# Side-chain replacements in a minibinder against a DUF305 protein

The starting design was a 90-residue minibinder that laid its second and third helices across a helical surface of its target, a DUF305 domain-containing protein from Nonomuraea. All structures and binding changes described here came from a computational model judging predicted interfaces, and none was measured.

Target sequence: MGQTPQPTVASDVRFAEAMIPHHRQALEMTSLVDDRTTTPAIRLFARQIAAAQNPEIKTMTGWLAELGRTPPAEHEHGGPAAGYGMATEAEMNALRAAKGGAFDRLFLRLMTRHHEGAVKMAGEQLAAGRDQRMRLLAKDVYSGQSIEIARMRKVLDSLPA

Starting binder: MKMNKDEVVKALNELAEIVKNNLDSMDEEAIKELLKALDDTADQGLDVIMAGELSEEELKELEDAMVMQYPLPRKVAVAVLDAVEEKAKQ

Backbone model:
């Protein structure tokens, strides 16, 4: 049974423990789309975000389990992810209640801020983290969510006032 | 220069073959150019979607292709960061 060559440091663990609830909230936000809007660009973003973030959660939870750690609880959205653009419960309630164009604009604004937090968190992991798998995941988050931010901003700018 | 739905899907598939066959041997400049091509093509796909002129079937086809191919720009973007890191180790 081979050992990973890089020692785990505290920042690697903090990254996974914060990013998991962060990703879960993004997935909750994407789950709201099909019932609230028919705008194709919003449906595309929801599918792309879910396709990227579901496997990333599995990678992080599996990695924590290998270290003998319990992943963050599924219902917990705050804690270590606080300060990284998480939607508040009031904002999530507003998103759940919105439909059509109002949903589209709120989804894009909240998800963009949420993504900006993930990019910040990933950058901090790349600066301080040592675990090769968590660094690879952080590179993927950093680069991929930056692309997604740019596209979400483009769609938001194009939506009717 | 606008692309139509078929041109976007074809370009995504062609770029996917380049990623599959060539990424591991590309230098930093080539990887960045590949990323730009992927990003520009996906941006054109988004423009086609936002124009609102596709049938339901055409829209599903384009959306499915863009979702299926989405790991590629992310993978290439990681390769850019890897290349930057390797240069910094000189």
């Amino acid at each position: 049974m081979g050992q990973t060559p890089q020692p785990t440091v505290a920042s690697d663990v903090r990254f996974a423990e914060a990013m998991i609830p962060h990703h879960r909230q993004a997935l909750e936000m994407t789950s709201l789309v099909d019932d609230r809007t028919t705008t194709p660009a919003i449906r595309l973003f929801a599918r792309q975000i879910a396709a990227a973030q579901n496997p990333e959660i599995k990678t992080m939870t599996g990695w924590l389990a290998e270290l003998g750690r319990t992943p963050p609880a599924e219902h917990e959205h705050g804690g270590p992810a606080a300060g990284y653009g998480m939607a508040t419960e009031a904002e999530m309630n507003a998103l759940r209640a919105a439909k059509g164009g109002a949903f589209d604009r709120l989804f894009l604004r909240l998800m963009t801020r949420h993504h900006e937090g993930a990019v910040k968190m990933a950058g901090e992991q790349l600066a301080a983290g040592r675990d090769q798998r968590m660094r690879l995941l952080a590179k993927d988050v950093y680069s991929g969510q930056s692309i997604e931010i740019a596209r979400m901003r483009k769609v938001l700018d194009s939506l009717p006032a | 220069m606008k692309m139509n739905k078929d041109e976007v899907v074809k370009a995504l598939n062609e770029l996917a073959e380049i990623v599959k066959n060539n990424l591991d041997s590309m230098d930093e400049e080539a990887i960045k150019e590949l990323l730009k091509a992927l990003d520009d093509t996906a941006d054109q796909g988004l423009d086609v979607i936002m124009a609102g002129e596709l049938s339901e079937e055409e829209l599903k086809e384009l959306e499915d292709a863009m979702v299926m191919q989405y790991p590629l720009p992310r993978k290439v973007a990681v390769a850019v960061l890897d290349a930057v890191e390797e240069k910094a180790k000189q």

Along helix 2, the binder's D39 formed a salt bridge with target R151, and its D43 and D47 paired with target K154. Binder L46, I49 and M50 covered a largely nonpolar patch that included target P40, F45 and V155. Helix 3 began near target P40, L44 and R47, placed the binder's Y70 and R74 against target E148, and ended with binder acids facing target R135 and K139. Each variant was built on the best design so far, the incumbent, and compared with it.

## M68N

M68N was predicted to leave binding about the same. This helix 3 position made no steady contact with the target as either methionine or asparagine, so the change in polarity had little to act on. The starting design remained the incumbent.

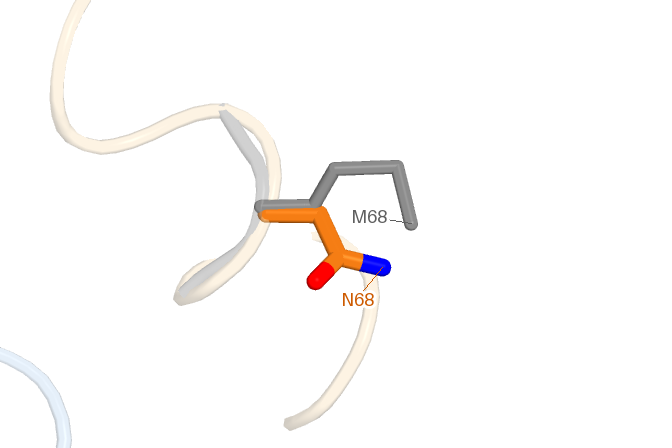
Close-up of binder M68N, with the old side chain gray and the new one orange; target residues, blue in these views, are too distant to be drawn here. Dashes in these pictures mark polar contacts in a single prediction; the discussion ignores those that don't recur across predictions.

## D39Q+D47S+D82E

The predicted effect of D39Q+D47S+D82E was roughly neutral, and it was not kept. On helix 2, Q39 gave up the salt bridge to target R151 and only grazed target I147, while S47 lost the bridge to target K154. On helix 3, the longer E82 preserved the pairing with target K139 and also packed against it. Either the lost bridges mattered little or the glutamate compensated for them.

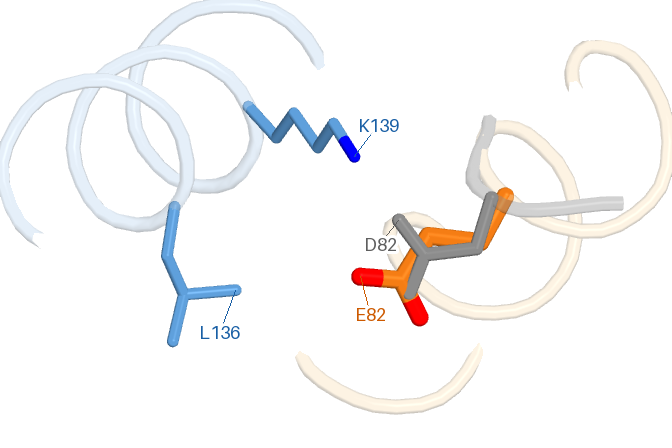
Binder D82E beside target L136 and K139.

## D43S

On its own, D43S was predicted to weaken binding. The helix 2 aspartate had both leaned on target K154 and formed a salt bridge with it, whereas serine offered only a hydrogen bond. A negative charge was probably useful at this position, facing a basic stretch of the target, and the incumbent kept it.

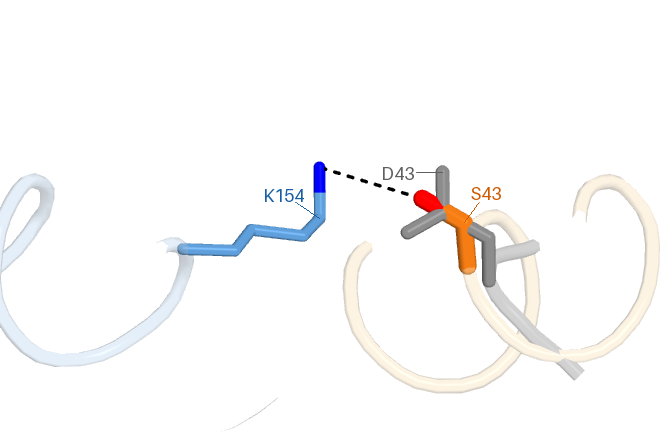
Binder D43S with target K154.

## E17D

No appreciable change in binding was expected from E17D. The position lay on helix 1, and neither acid touched the target consistently. The replacement was not carried forward.

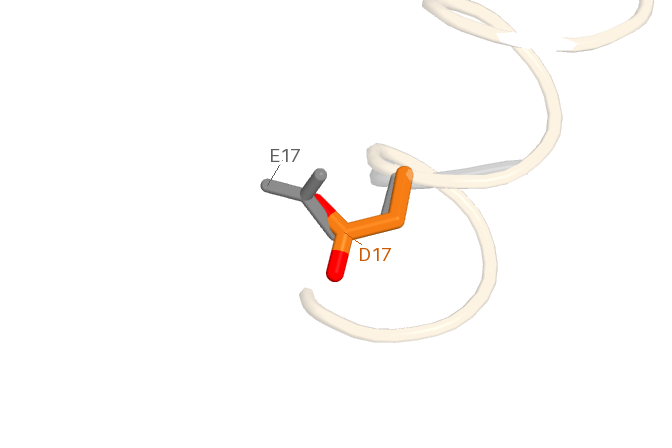
Binder E17D, with no target residue near enough to draw.

## I49M+L59F+V67K

I49M+L59F+V67K was predicted to impair binding severely. On helix 2, M49 retained the contact with target P40 and added target L44, while binder M50 gained target T39 and A41. On helix 3, F59 rested on target P40 as leucine had. K67, however, put a positive charge close to target R47, where valine had simply packed.

The salt bridges from binder D64 to target R47 and from binder R74 to target D140 disappeared, as did the contact between binder L46 and target V155. Repulsion at position 67 was a plausible cause, though this variant could not separate the replacements. It was discarded.

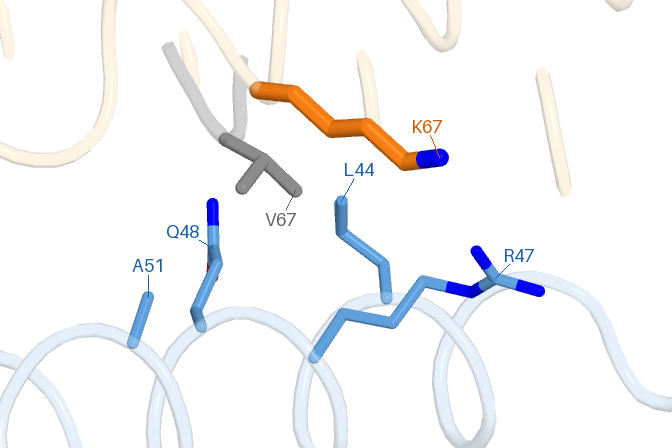
Binder V67K among target L44, R47, Q48 and A51.

## V67D

V67D was expected to hurt, and the valine stayed. The aspartate formed a salt bridge with target R47 and a hydrogen bond with target Q48, but the surrounding interactions suffered. Binder D64 lost its own bridge to R47, binder M66 its backbone hydrogen bond to Q48, and binder R74 its bridge to target E148.

Variants with either charge at position 67 had now disrupted the D64 pairing. I would infer that a small nonpolar group suited this spot because it could pack on the arginine without competing for its charge or repelling it.

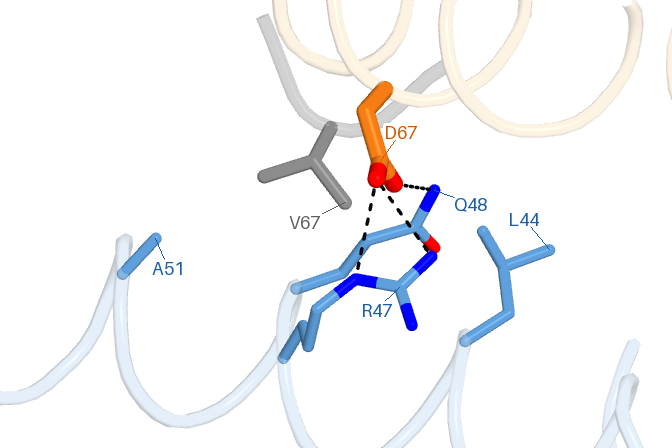
Binder V67D among target L44, R47, Q48 and A51.

## L46D+Y70F+E85Q

For L46D+Y70F+E85Q, the predicted effect was strongly negative. L46 on helix 2 had nestled against target F45, R151 and V155. Aspartate exchanged all that packing for a salt bridge to R151, which binder D39 no longer made. On helix 3, F70 lacked the hydroxyl for a hydrogen bond to target E148 and moved from target Q48 and E148 to I147 and R151. Q85 replaced the bridges to target R135 and K139 with a hydrogen bond to K139, and binder M66 lost its bond to target Q48.

Putting a charge into a hydrophobic patch looked the most costly step, although it was not tested alone. None of these replacements was retained.

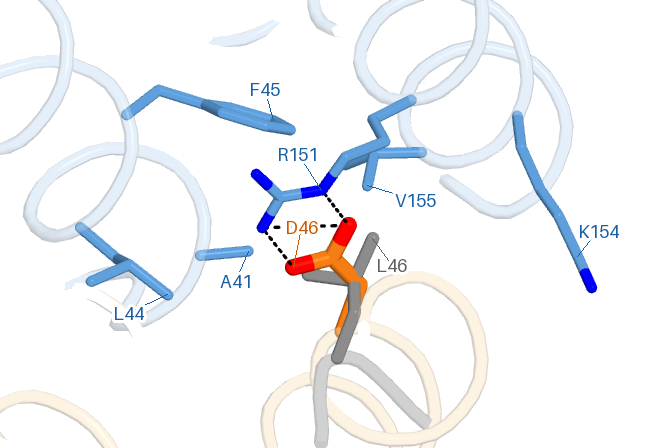
Binder L46D with target A41, L44, F45, R151, K154 and V155.

## N4T+M66Y+V78K

Binding was predicted to weaken sharply with N4T+M66Y+V78K, so the incumbent stood. Position 4, in a loop, was clear of the target before and after. On helix 3, Y66 still lay against target L44 but lacked the backbone hydrogen bond to target Q48. K78 packed on target L136 and K139, whereas valine had covered K139 and D140.

New contacts from binder E63 to target L44 and from binder Y70 to target A52 suggested a small shift of the helix. The bulky ring or the lysine beside another lysine may have been responsible, but the contacts did not settle which.

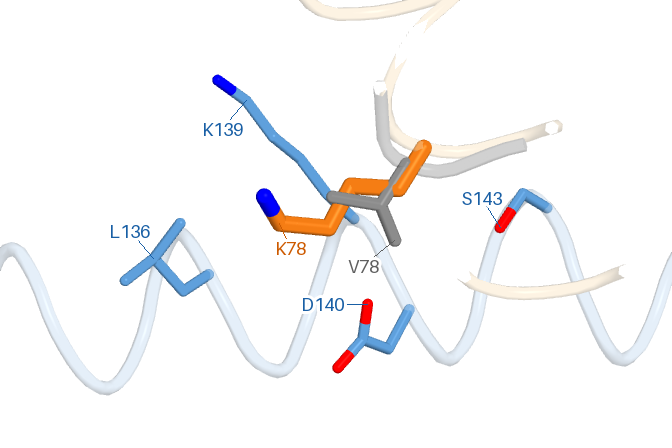
Binder V78K near target L136, K139, D140 and S143.

## A42D+L59V+R74H

A42D+L59V+R74H was predicted to impair binding and was set aside. On helix 2, D42 gained packing and a salt bridge with target R151, which alanine had only brushed. On helix 3, V59 stayed on target P40.

The larger change was at binder R74, which had bridged to target E56, D140 and E148. Histidine still packed on target G144 and hydrogen-bonded to D140 and E148, but made no salt bridges. Being shorter and mostly uncharged, it was probably a poorer match for this acidic cluster. The bond from binder M66 to target Q48 was also lost.

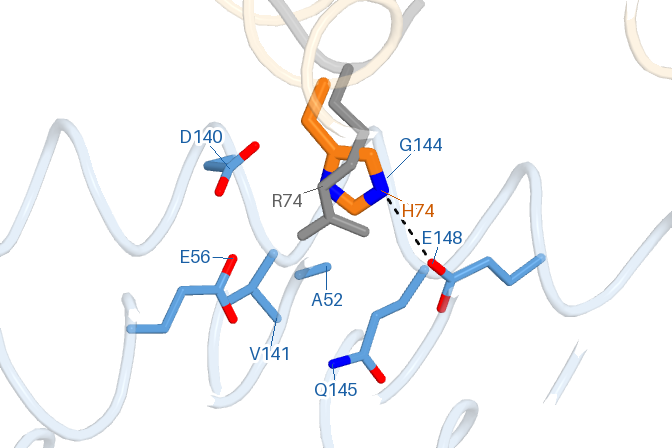
Binder R74H with target A52, E56, D140, V141, G144, Q145 and E148.

## D43S+M66A+Y70L

D43S+M66A+Y70L was expected to hurt a great deal, and it too was dropped. S43 packed against and hydrogen-bonded to target K154, without the salt bridge. A66 retained contact with target L44 but not the backbone bond to target Q48, while L70 reached Q48 and lost target E148 entirely. Binder E63 picked up target L44.

Since D43S alone had carried a smaller predicted penalty, shrinking the side chains in the middle of helix 3 probably added to the damage.

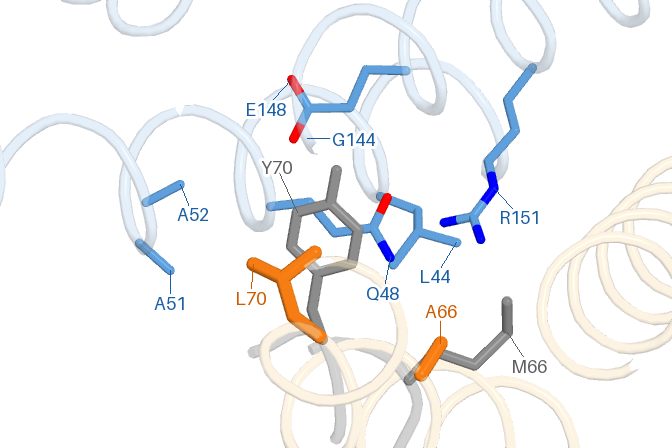
Binder Y70L and M66A with target L44, Q48, A51, A52, G144, E148 and R151.

## D43E+E63W+A77N

A large negative effect was predicted for D43E+E63W+A77N. E43 formed salt bridges with target R151 and K154. On helix 3, W63 spread over target R43, L44 and R47, where glutamate had made only glancing contact. N77 scarcely reached target S143, on which alanine had packed, and binder L46 came away from target F45.

The added bulk may have unseated the helices, but the contacts did not clearly explain so large a penalty. The starting design was still the incumbent.

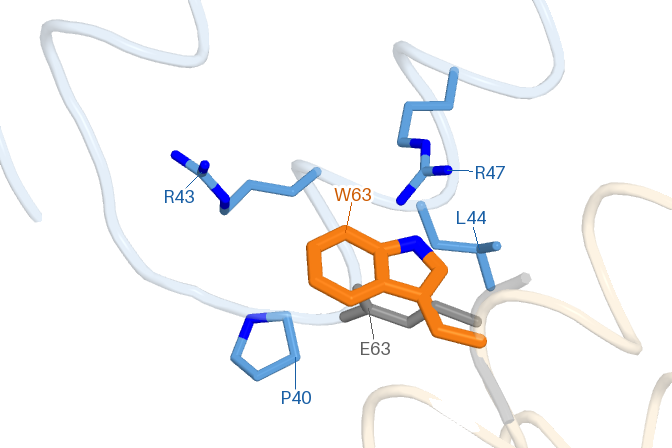
Binder E63W against target P40, R43, L44 and R47.

## I49M

I49M alone was predicted to strengthen binding. Isoleucine had touched target P40, and the longer, flexible methionine reached target L44 as well, while neighboring binder M50 gained target T39 and A41. This fuller coverage apparently outweighed the loss of the salt bridges from binder D43 to target K154 and from binder E85 to target R135.

The variant became the incumbent. It also suggested that the earlier penalty for I49M+L59F+V67K had arisen from the accompanying replacements.

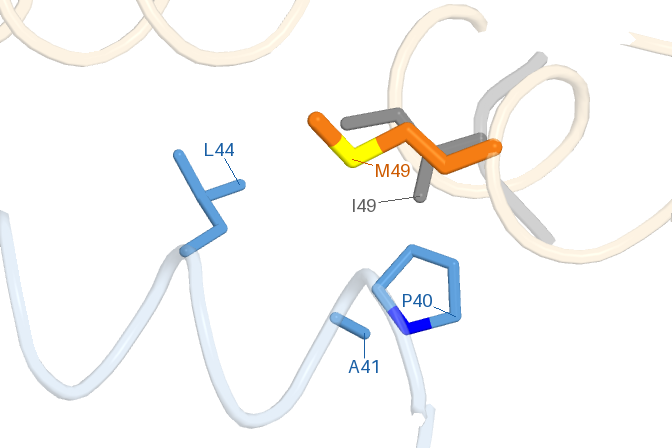
Binder I49M beside target P40, A41 and L44.

## D47E

D47E was predicted to make little difference, and only I49M remained in place. Glutamate lost the salt bridge to target K154, but binder D43 resumed that pairing. Binder L46 traded target K154 for L44, and binder E63 settled against target R47. Together with the earlier variant containing D47S, this suggested that the bridge from position 47 was dispensable.

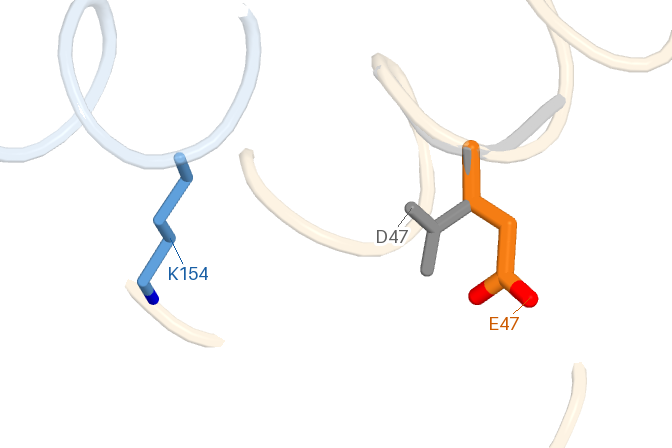
Binder D47E with target K154.

## D39P+M49E+M50L

D39P+M49E+M50L was predicted to weaken binding greatly, and the model could not place the variant on the target with confidence. In the incumbent, D39 had paired with target R151, M49 had covered target P40 and L44, and M50 had lain on target T39 and A41.

Proline could have distorted helix 2, and glutamate would have brought charge onto a nonpolar surface. Without a reliable pose these remained conjectures, and the variant was discarded.

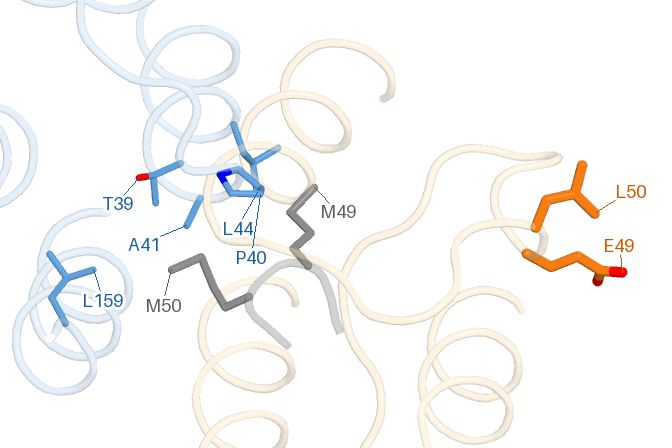
Binder M50L and M49E, overlaid on the earlier design's pose, with target T39, P40, A41, L44 and L159.

## Y70W+V80Q+E86R

Y70W+V80Q+E86R, all on helix 3, was predicted to improve binding and became the incumbent. Tryptophan gave up the tyrosine's hydrogen bonds to target E148 and the backbone of target G144, but its broader ring kept the packing on target Q48 and E148 and extended to I147 and R151. Position 80 stayed off the interface. R86 packed on and hydrogen-bonded to target Q132, where glutamate had made no lasting contact.

Helix 2 adjusted as well. Binder D43 took over the salt bridge to target R151 from binder D39, which now packed on target I147 and made a backbone hydrogen bond to R151. Binder D43 and L46 stopped packing on target K154. Both W70 and R86 could plausibly have contributed, and neither was isolated.

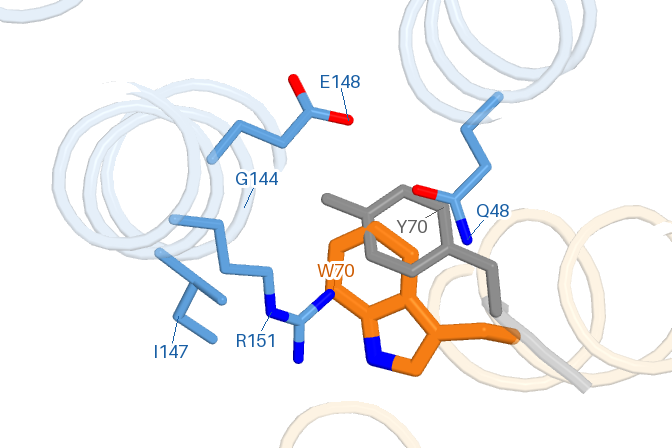
Binder Y70W among target Q48, G144, I147, E148 and R151.

## The resulting design

The best design carried I49M+Y70W+V80Q+E86R. Its interface was modelled with confidence, and it was predicted to bind far better than the starting design.

Final binder: MKMNKDEVVKALNELAEIVKNNLDSMDEEAIKELLKALDDTADQGLDVMMAGELSEEELKELEDAMVMQWPLPRKVAVAQLDAVERKAKQ

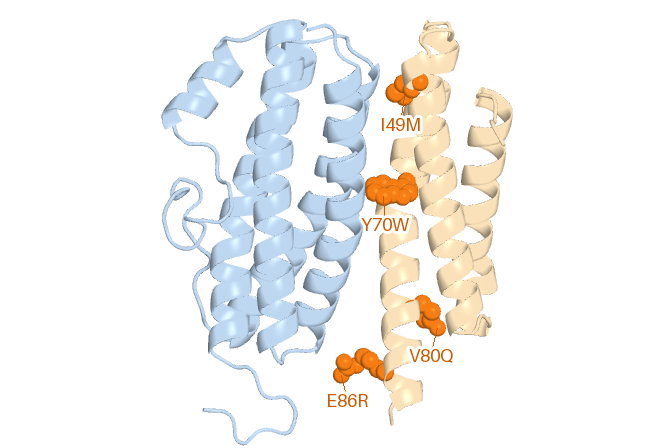
The whole final complex, with the target pale blue, the binder pale orange and the side chains that differ from the start shown as orange spheres.

## What this target wants from a binder

The predictions favored nonpolar coverage of target P40, L44, F45 and V155, supplied by binder L46, M49, M50, L59 and M66. Methionine at binder position 49 had the most direct support. They also favored valine at position 67 against target R47, and were consistent with a large aromatic at position 70 spanning target Q48, I147, E148 and R151.

Around that packing, the preferred design matched the target's charges. An acid at binder position 43 faced target R151 and K154, binder E63 and D64 paired with target R47, and binder D82 met target K139. Binder R74 and K75 served the acidic patch around target E56 and D140, while binder R86 extended the interface to target Q132.

The predictions argued against serine at binder position 43 and aspartate at 67. Less directly, because the replacements came in groups, they disfavored charge at 46, 49 or 78, lysine at 67, proline in helix 2, and smaller side chains at 66, 70 and 74. A new salt bridge was no assurance of a predicted gain, particularly when it displaced packing or an existing pair.